The target is a methyl-accepting chemotaxis protein from Bosea sp. CRIB-10, possibly just one domain of it. Proteins of this family help bacteria sense their surroundings.

Target sequence: MRPHRSGNYAVRGTILSNSGFLASLKGASPELEAIKRTQAVIEFDVSGNILDANKLFLDAMGYSNDEIRGRHHSIFLEAGERESASYKSFWQKLGAGEALQGQFLRIAKDGHRLWLQATYTPIVNRAGKVTGVIK

Its binding site combines β-strands with neighbouring helices and loops. We begin with a 93-residue minibinder that lays one strand along the target's strands and brings two helices against the adjoining surface.

Starting binder: SDDGEPLVLERVNGILRDPNGRPLVPPDPADPPRSPETQAALDEYERESDRLYALLIEIHRRGEITEEDLRELRRLLRRDLRAQRRYRDAANQ

Folding the sequences together gives this model.
């Protein structure tokens, strides 16, 4: 007796990837694919290390995914801001579960400046523990 | 940990497309201030995006997407795109 095939037969539910947020959206439906084209999104651990980014983000910043994974969010900042107290506080707030929204000056790979209207969203589990930050 | 890896998601609402499909960037703060109408459109766009991404985050936490989720995602996506269009139109006046 074959076990049931998972995923597509499971009562119209689609089992998502157990990897990061962006990976979990991959290939599951036309709706999820359309969402990937609506806004630029990048995913970090709570220390600010880059885990993944979608095409819109990569194109806007001039990076490839291979160039960006494992780099720190600070590569998008002017060099003088990377060690600032305000920047350290920024990641401390996110790690504590505080969502942050505003306009941010960021530096693309080629050095050009971008003002981004962005939202940083920590992911919090049921026990209130921050498990990640999505923006 | 047993809850998966901690994550931070940066979502950028300021990358919009013009009629030719090119990305738009929000105004530099050195530009003239947004009109109250443009600011209100941006605020609504951000609220609609918050609703859309709250559902996406919940689906991610559950590890499963249902037909009900897909229907709600379609509804929220239409709202988000409409709000995005209104913001873009207001910002380009």

Every structure and binding verdict here is a prediction of the interface, with no experiment behind it. All swaps are in the binder, and each trial builds on the best design so far.

Should we expect Val8→Thr with Glu64→Gln to boost binding?

Result: No, expect a steep decline. Val8, on the binder's strand, nestles among the target's Phe44, Trp91, Leu94 and Tyr120. Of these, threonine keeps only Trp91 and a backbone hydrogen bond to Phe44. In a binder loop, Gln64 gives up the target's Ile15 and just grazes Leu16. A hydroxyl in a greasy pocket is the likelier culprit, though the swaps are not separated.

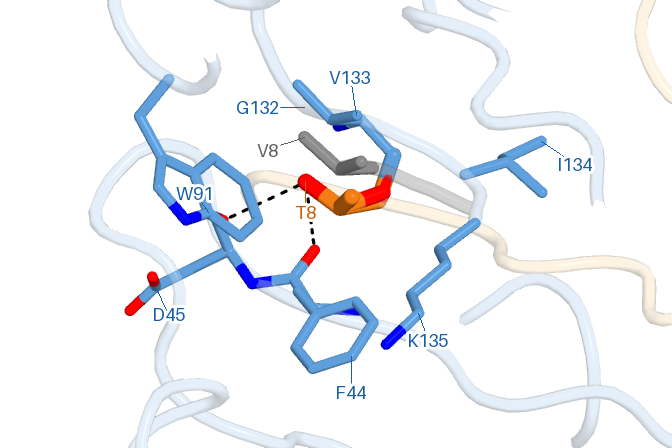
Val8→Thr near the target's Phe44 and Trp91, with the old side chain gray, the new one orange and target residues blue. Each close-up shows one of several predicted models, with close polar atoms joined by dashes; the text counts only contacts that most of the models share.

Does Tyr53→Ser make this binder stickier?

Result: No, it is predicted to be far less sticky. From the binder's first helix, Tyr53 rests its ring against the target's Phe21 and Val41. The serine variant cannot be placed reliably, plausibly because so small a side chain leaves that hydrophobic patch uncovered.

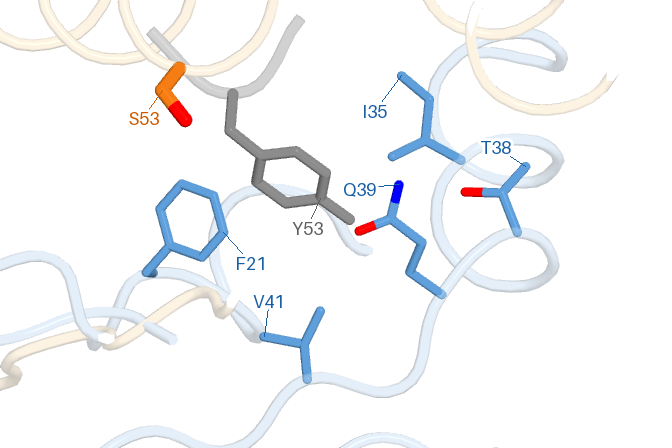
Tyr53→Ser, overlaid on the earlier design's pose, near the target's Phe21 and Val41.

Which binds more tightly, the variant with Glu10→Ile and Pro29→Arg or the best design so far?

Result: The best design so far, by prediction. The strand's Glu10 hydrogen-bonds to the target's Tyr120 and lies against Lys135. Isoleucine keeps the backbone pairing with Ile42 and reaches Phe44, but loses both of those interactions. In the loop, Arg29 lets go of the target's Trp115. Either loss could contribute.

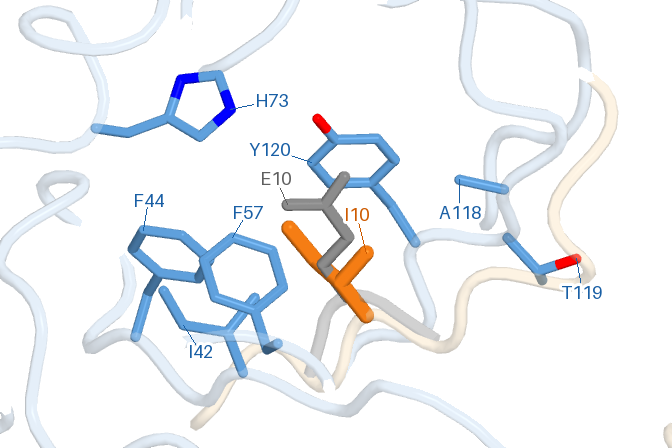
Glu10→Ile among the target's Ile42, Phe44 and Tyr120.

Can the variant with Ser1→Leu and His60→Tyr out-bind the best design so far?

Result: No, the prediction is a tie. Position 1 has no lasting hold on the target either way. In the first helix, Tyr60 stays against the target's Gly20 and Phe21, losing histidine's hydrogen bond to Ser24 but reaching Ile123, perhaps an even trade.

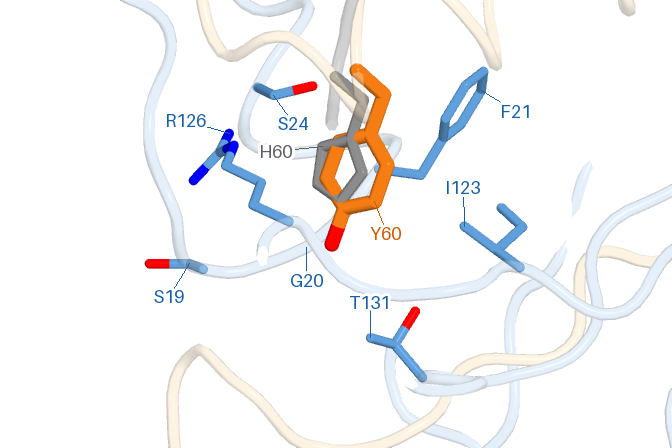
His60→Tyr beside the target's Gly20, Phe21, Ser24 and Ile123.

How does Arg11→Gln with Gly63→Met look for binding?

Result: Very poor; predicted binding deteriorates sharply. The strand's Arg11 touches the target's Gln39 and pairs its backbone with Thr119, while the loop's Gly63 pairs with the target's Leu16. The variant has no trustworthy bound arrangement to inspect. Glycine permits bends that methionine resists, so the loop may suffer, but neither swap is isolated.

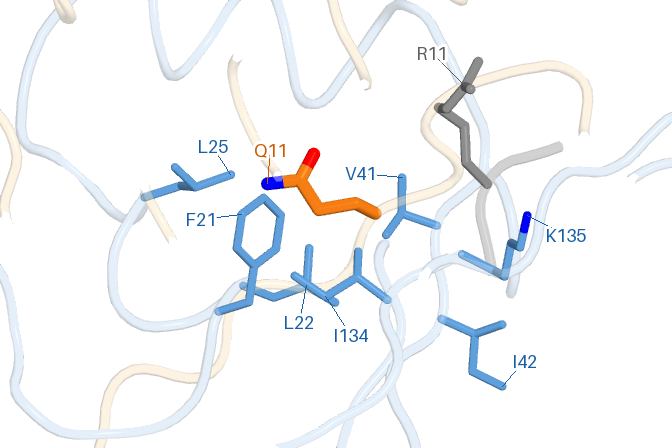
Arg11→Gln, overlaid on the earlier design's pose, with the target's Phe21, Val41 and Ile42.

Should we expect a boost from Arg11→Asn with Leu70→Tyr?

Result: No, expect a decline. Asn11 keeps the backbone pairing and hydrogen-bonds to the target's Gln39. In the second helix, Tyr70 extends leucine's contact with the target's Glu31 to Ser29 and Leu32. These gains do not explain the outcome, although elsewhere the binder's Asp28 loses its hydrogen bond to the target's Trp115.

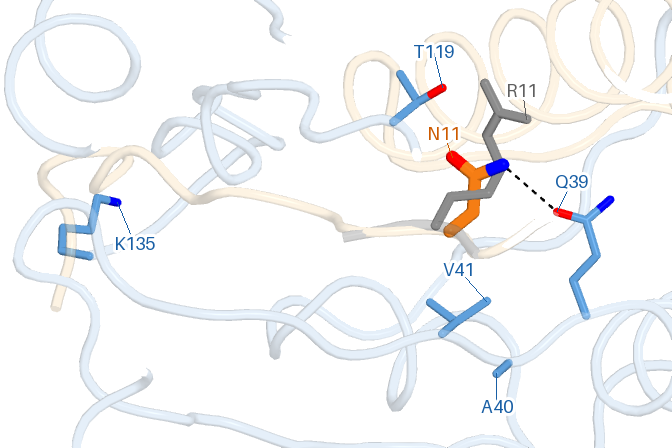
Arg11→Asn near the target's Gln39 and Thr119.

Does Asn13→Leu make the binder stickier?

Result: Yes, stickier in the model, and the swap is carried forward. Asn13 holds the target's Gln117 through its backbone alone. Leucine keeps that bond and also settles against Gln117, while the binder's Leu16 picks up the target's Gln103. Leucine generally suits a strand better than asparagine, so it may both steady the pairing and bury more surface.

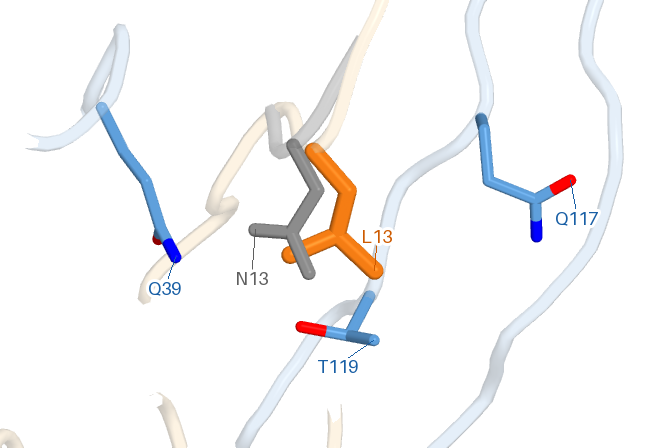
Asn13→Leu beside the target's Gln117 and Thr119.

Which binds more tightly, the variant with Ile15→Val and Arg74→Lys or the best design so far?

Result: Neither; the predictions look equivalent. Either residue at strand position 15 only brushes the target's Leu114, Trp115 and Leu116. In the second helix, Lys74 loses arginine's salt bridge to the target's Glu31, suggesting that this charge pair contributes little.

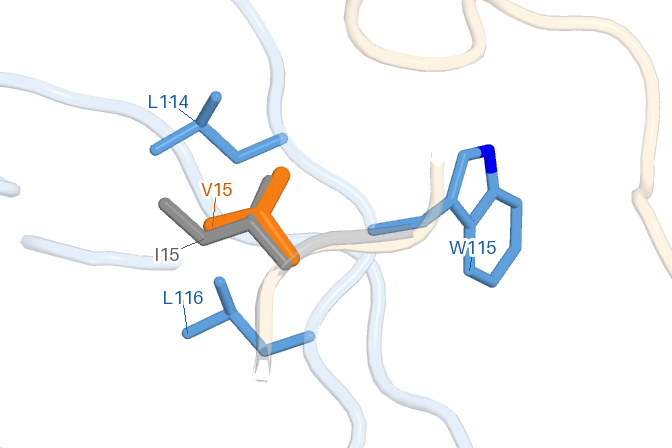
Ile15→Val near the target's Leu114, Trp115 and Leu116.

Can the variant with Glu5→Asp and Val12→Ile out-bind the best design so far?

Result: No, it ties in the model. Loop position 5 meets the target's Asn125 through its backbone, which a shorter side chain preserves. On the strand, Ile12 reproduces valine's contacts with the target's Ala40, Phe57 and Leu116. The extra carbon seems to fit without adding anything.

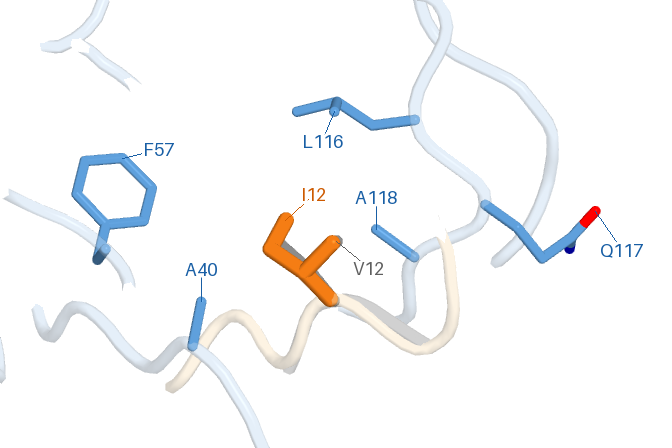
Val12→Ile among the target's Ala40, Phe57 and Leu116.

How does Tyr53→Phe look for binding?

Result: Unremarkable, with predicted binding unchanged. In the best design so far, Tyr53 also hydrogen-bonds to the target's Thr38. Phenylalanine forfeits that bond, keeps Phe21 and Val41, and touches Gln39. Set beside the serine trial, this suggests that the bulky ring matters and the hydroxyl is dispensable.

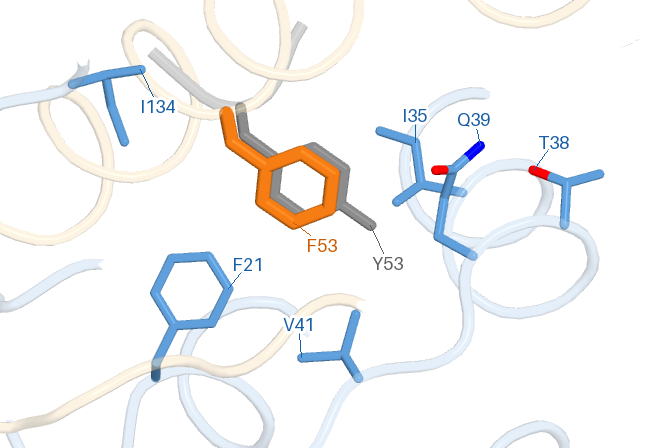
Tyr53→Phe near the target's Phe21, Thr38, Gln39 and Val41.

Should we expect Leu9→Phe to boost binding?

Result: No, expect a large drop. Leu9 reaches from the strand to the target's Phe21 and Val41, the patch that the binder's Tyr53 also covers. Phenylalanine keeps Phe21 and the backbone pairing with Thr121 but loses Val41. The binder's His60 also loses the target's Arg126. A rigid ring probably fits this shared space badly and unsettles its neighbours.

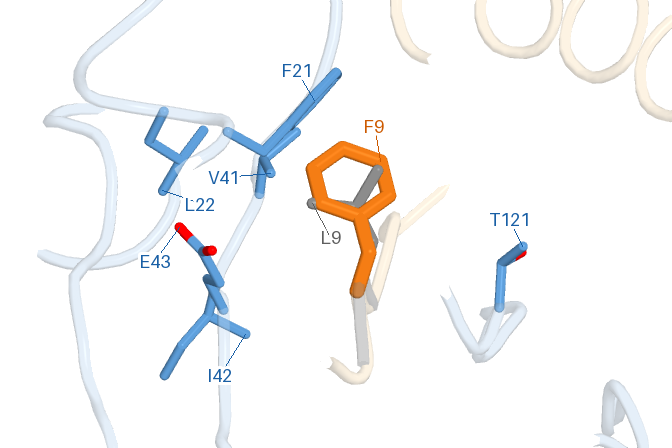
Leu9→Phe near the target's Phe21, Val41 and Thr121.

Does Pro26→Gly with Pro29→Ala make the binder stickier?

Result: Yes, it is predicted to be stickier, and both swaps are kept. In the best design so far, Pro26 only skims the target's Trp115, and Pro29 has no persistent partner. Gly26 makes a backbone hydrogen bond to Trp115, Ala29 touches it lightly, and the binder's Val25 gains the target's Arg113. Removing prolines frees backbone amides and may let the loop settle closer, though the credit cannot be divided.

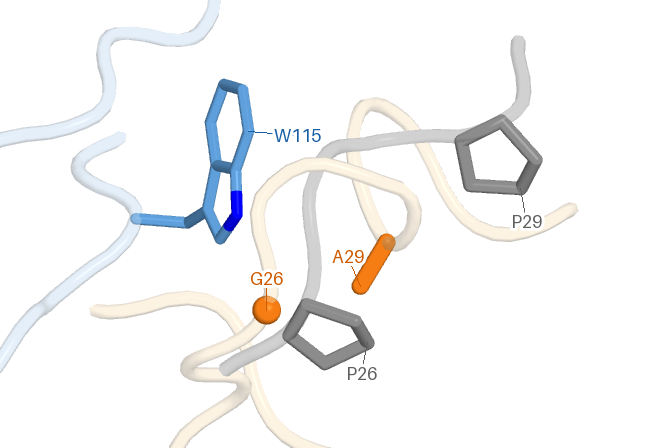
Pro26→Gly and Pro29→Ala beside the target's Trp115.

Which binds more tightly, the Glu64→Ile variant or the best design so far?

Result: Neither; they are modelled as equivalent. Isoleucine keeps this loop's contact with the target's Ile15 and adds Gly13. The negative charge appears unnecessary, which points further toward Val8→Thr as the trouble in the first trial.

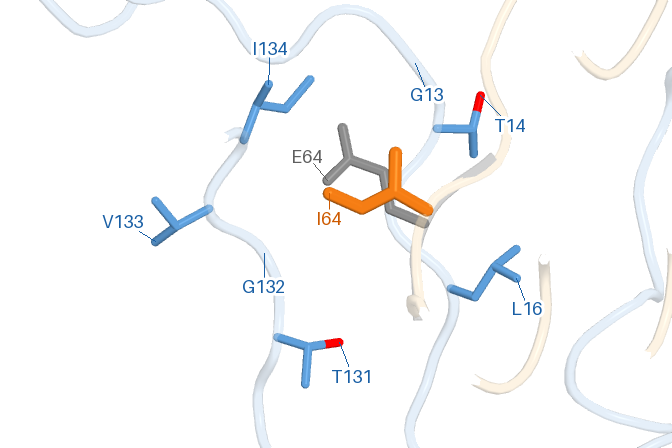
Glu64→Ile near the target's Gly13, Thr14 and Leu16.

Can the variant with Val25→Thr and Leu77→His out-bind the best design so far?

Result: Yes, it is predicted to, and both swaps are carried forward. The loop's Thr25 meets the target's Arg113 just as valine does. In the second helix, Leu77 makes only glancing contact, whereas histidine sits firmly against the target's Ala34, Ile35 and Thr38. The binder's Leu73 also gains Ile35. A flat, partly polar ring may suit this mixed surface, but Thr25 could share the credit.

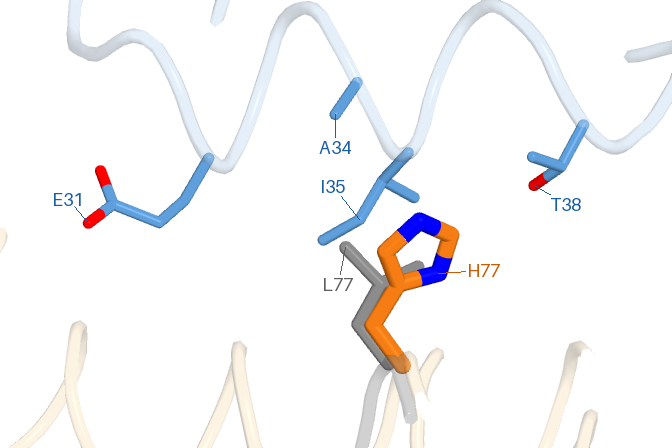
Leu77→His beside the target's Ala34, Ile35 and Thr38.

How does Leu7→Ile with His60→Tyr look for binding?

Result: Unremarkable; computed binding holds level. Ile7 preserves the strand's backbone bond to the target's Ile123 and adds side-chain contact with it and Leu51. Tyr60 reaches Ile123 too, but drops the hydrogen bonds to the target's Ser24 and Arg126. Gains and losses may cancel.

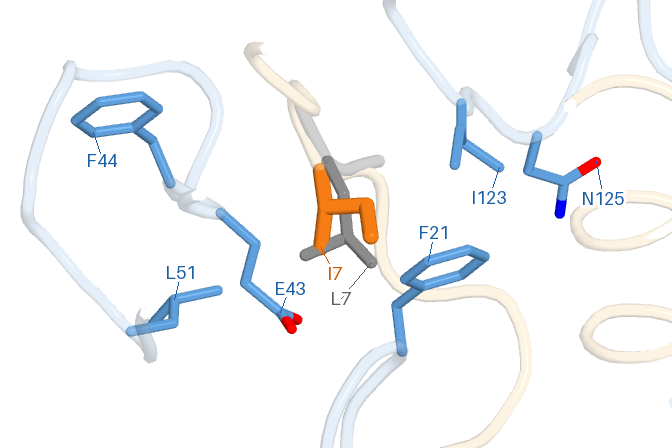
Leu7→Ile near the target's Leu51 and Ile123.

Should we expect Ser49→Asn to boost binding?

Result: No, expect no change. Both side chains hydrogen-bond from the first helix to the target's Gln39, so either small polar residue seems able to do the job.

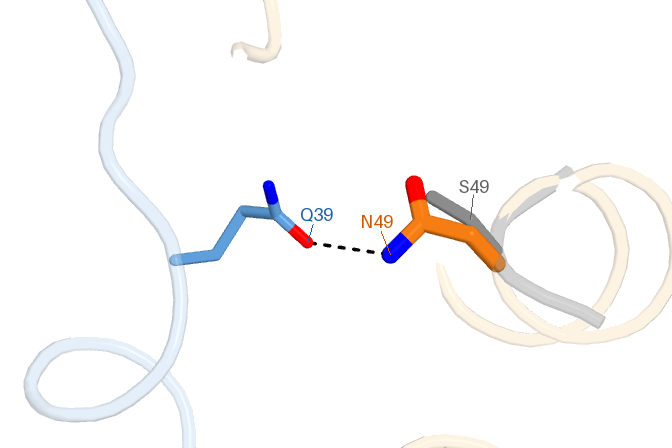
Ser49→Asn beside the target's Gln39.

Does Glu46→Gln make the binder stickier?

Result: No, about equally sticky in the model. Glu46, in the first helix, only grazes the target's Gln101 and Gln117. Glutamine leans on Gln101 and hydrogen-bonds to Thr119, but the binder's Arg11 loses a hydrogen bond to that same threonine. One partner may simply replace another.

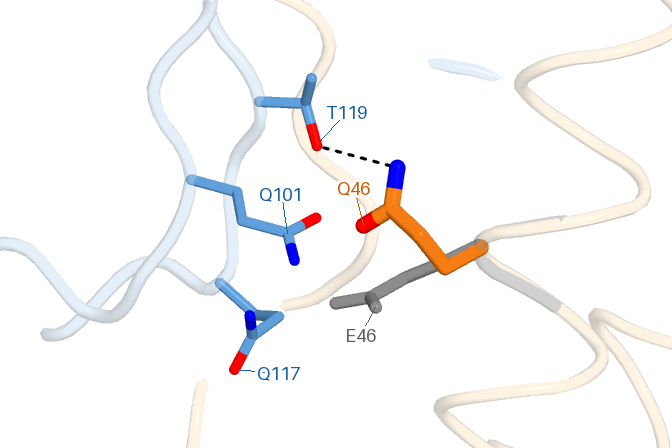
Glu46→Gln near the target's Gln101, Gln117 and Thr119.

Which binds more tightly, the variant with Arg22→Asn and Leu24→Ile or the best design so far?

Result: Neither; the predictions are about level. Loop position 22 stays out of regular contact with the target. Ile24 rests more firmly than leucine on the target's Trp115, but elsewhere the binder's Gly63 and Glu64 lose hydrogen bonds to the target's backbone, possibly offsetting that gain.

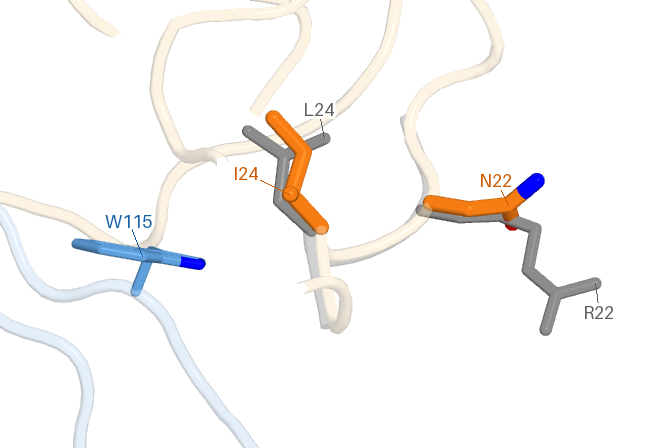
Leu24→Ile and Arg22→Asn, shown with the target's Trp115.

Can the variant with His60→Tyr alone out-bind the best design so far?

Result: No, it is a predicted tie. Tyrosine keeps the target's Gly20, Phe21 and Arg126, adds Ile123, and exchanges the hydrogen bond to Ser24 for one to the backbone of Ser19. As in the paired trials, either polar ring seems to serve.

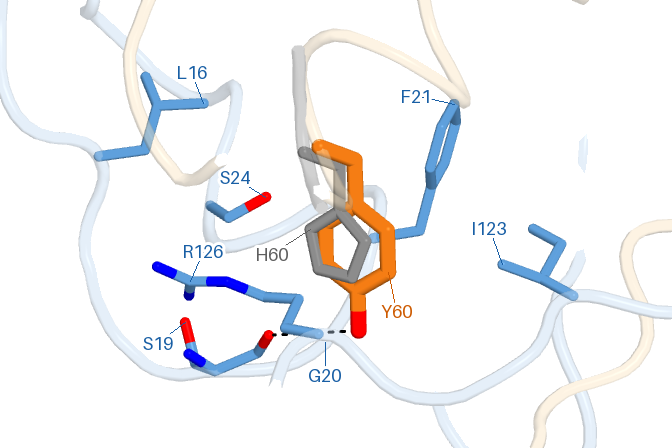
His60→Tyr among the target's Ser19, Phe21, Ser24, Ile123 and Arg126.

The best design overall carries Asn13→Leu, Val25→Thr, Pro26→Gly, Pro29→Ala and Leu77→His. It is predicted to bind far better than the starting design, with a confidently modelled interface.

Final binder: SDDGEPLVLERVLGILRDPNGRPLTGPDAADPPRSPETQAALDEYERESDRLYALLIEIHRRGEITEEDLRELRRLHRRDLRAQRRYRDAANQ

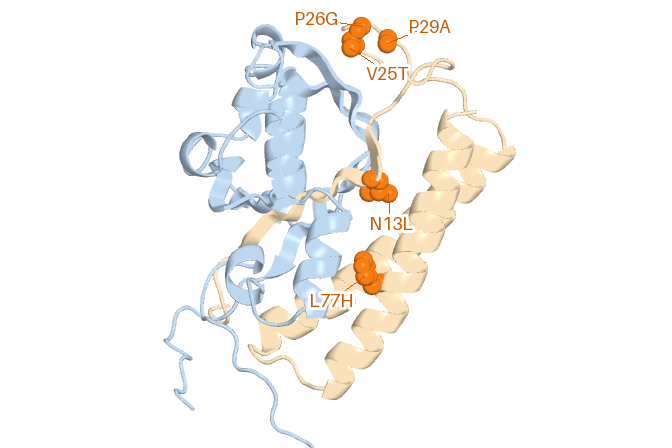
The final complex, with the target pale blue, the binder pale orange and side chains that differ from the start as orange spheres.

So what does this target want from a binder? The predictions favor a strand, binder positions 7 to 14, that pairs its backbone with target strands on both sides. Along it they favor valine at 8 for the hydrophobic pocket by the target's Trp91, leucine at 9, valine or isoleucine at 12, and leucine at 13 against the target's Gln117. In the first helix they favor an aromatic ring at 53 over the target's Phe21 and Val41, a small hydrogen-bonding residue at 49, and histidine or tyrosine at 60.

Around the edges, they favor Gly26 with Ala29 beside the target's Trp115, and His77 against the target's Ile35 and Thr38, a gain seen only together with Thr25.

The clearest things to avoid are phenylalanine at 9 and serine at 53. Threonine at 8 is suspect, and the binder's Glu10, Arg11, Gly63 and Leu70 are safest left alone, although that evidence comes from paired swaps. Extra contacts often leave predicted binding unchanged, so the fit of the strand and its hydrophobic neighbours deserves attention first.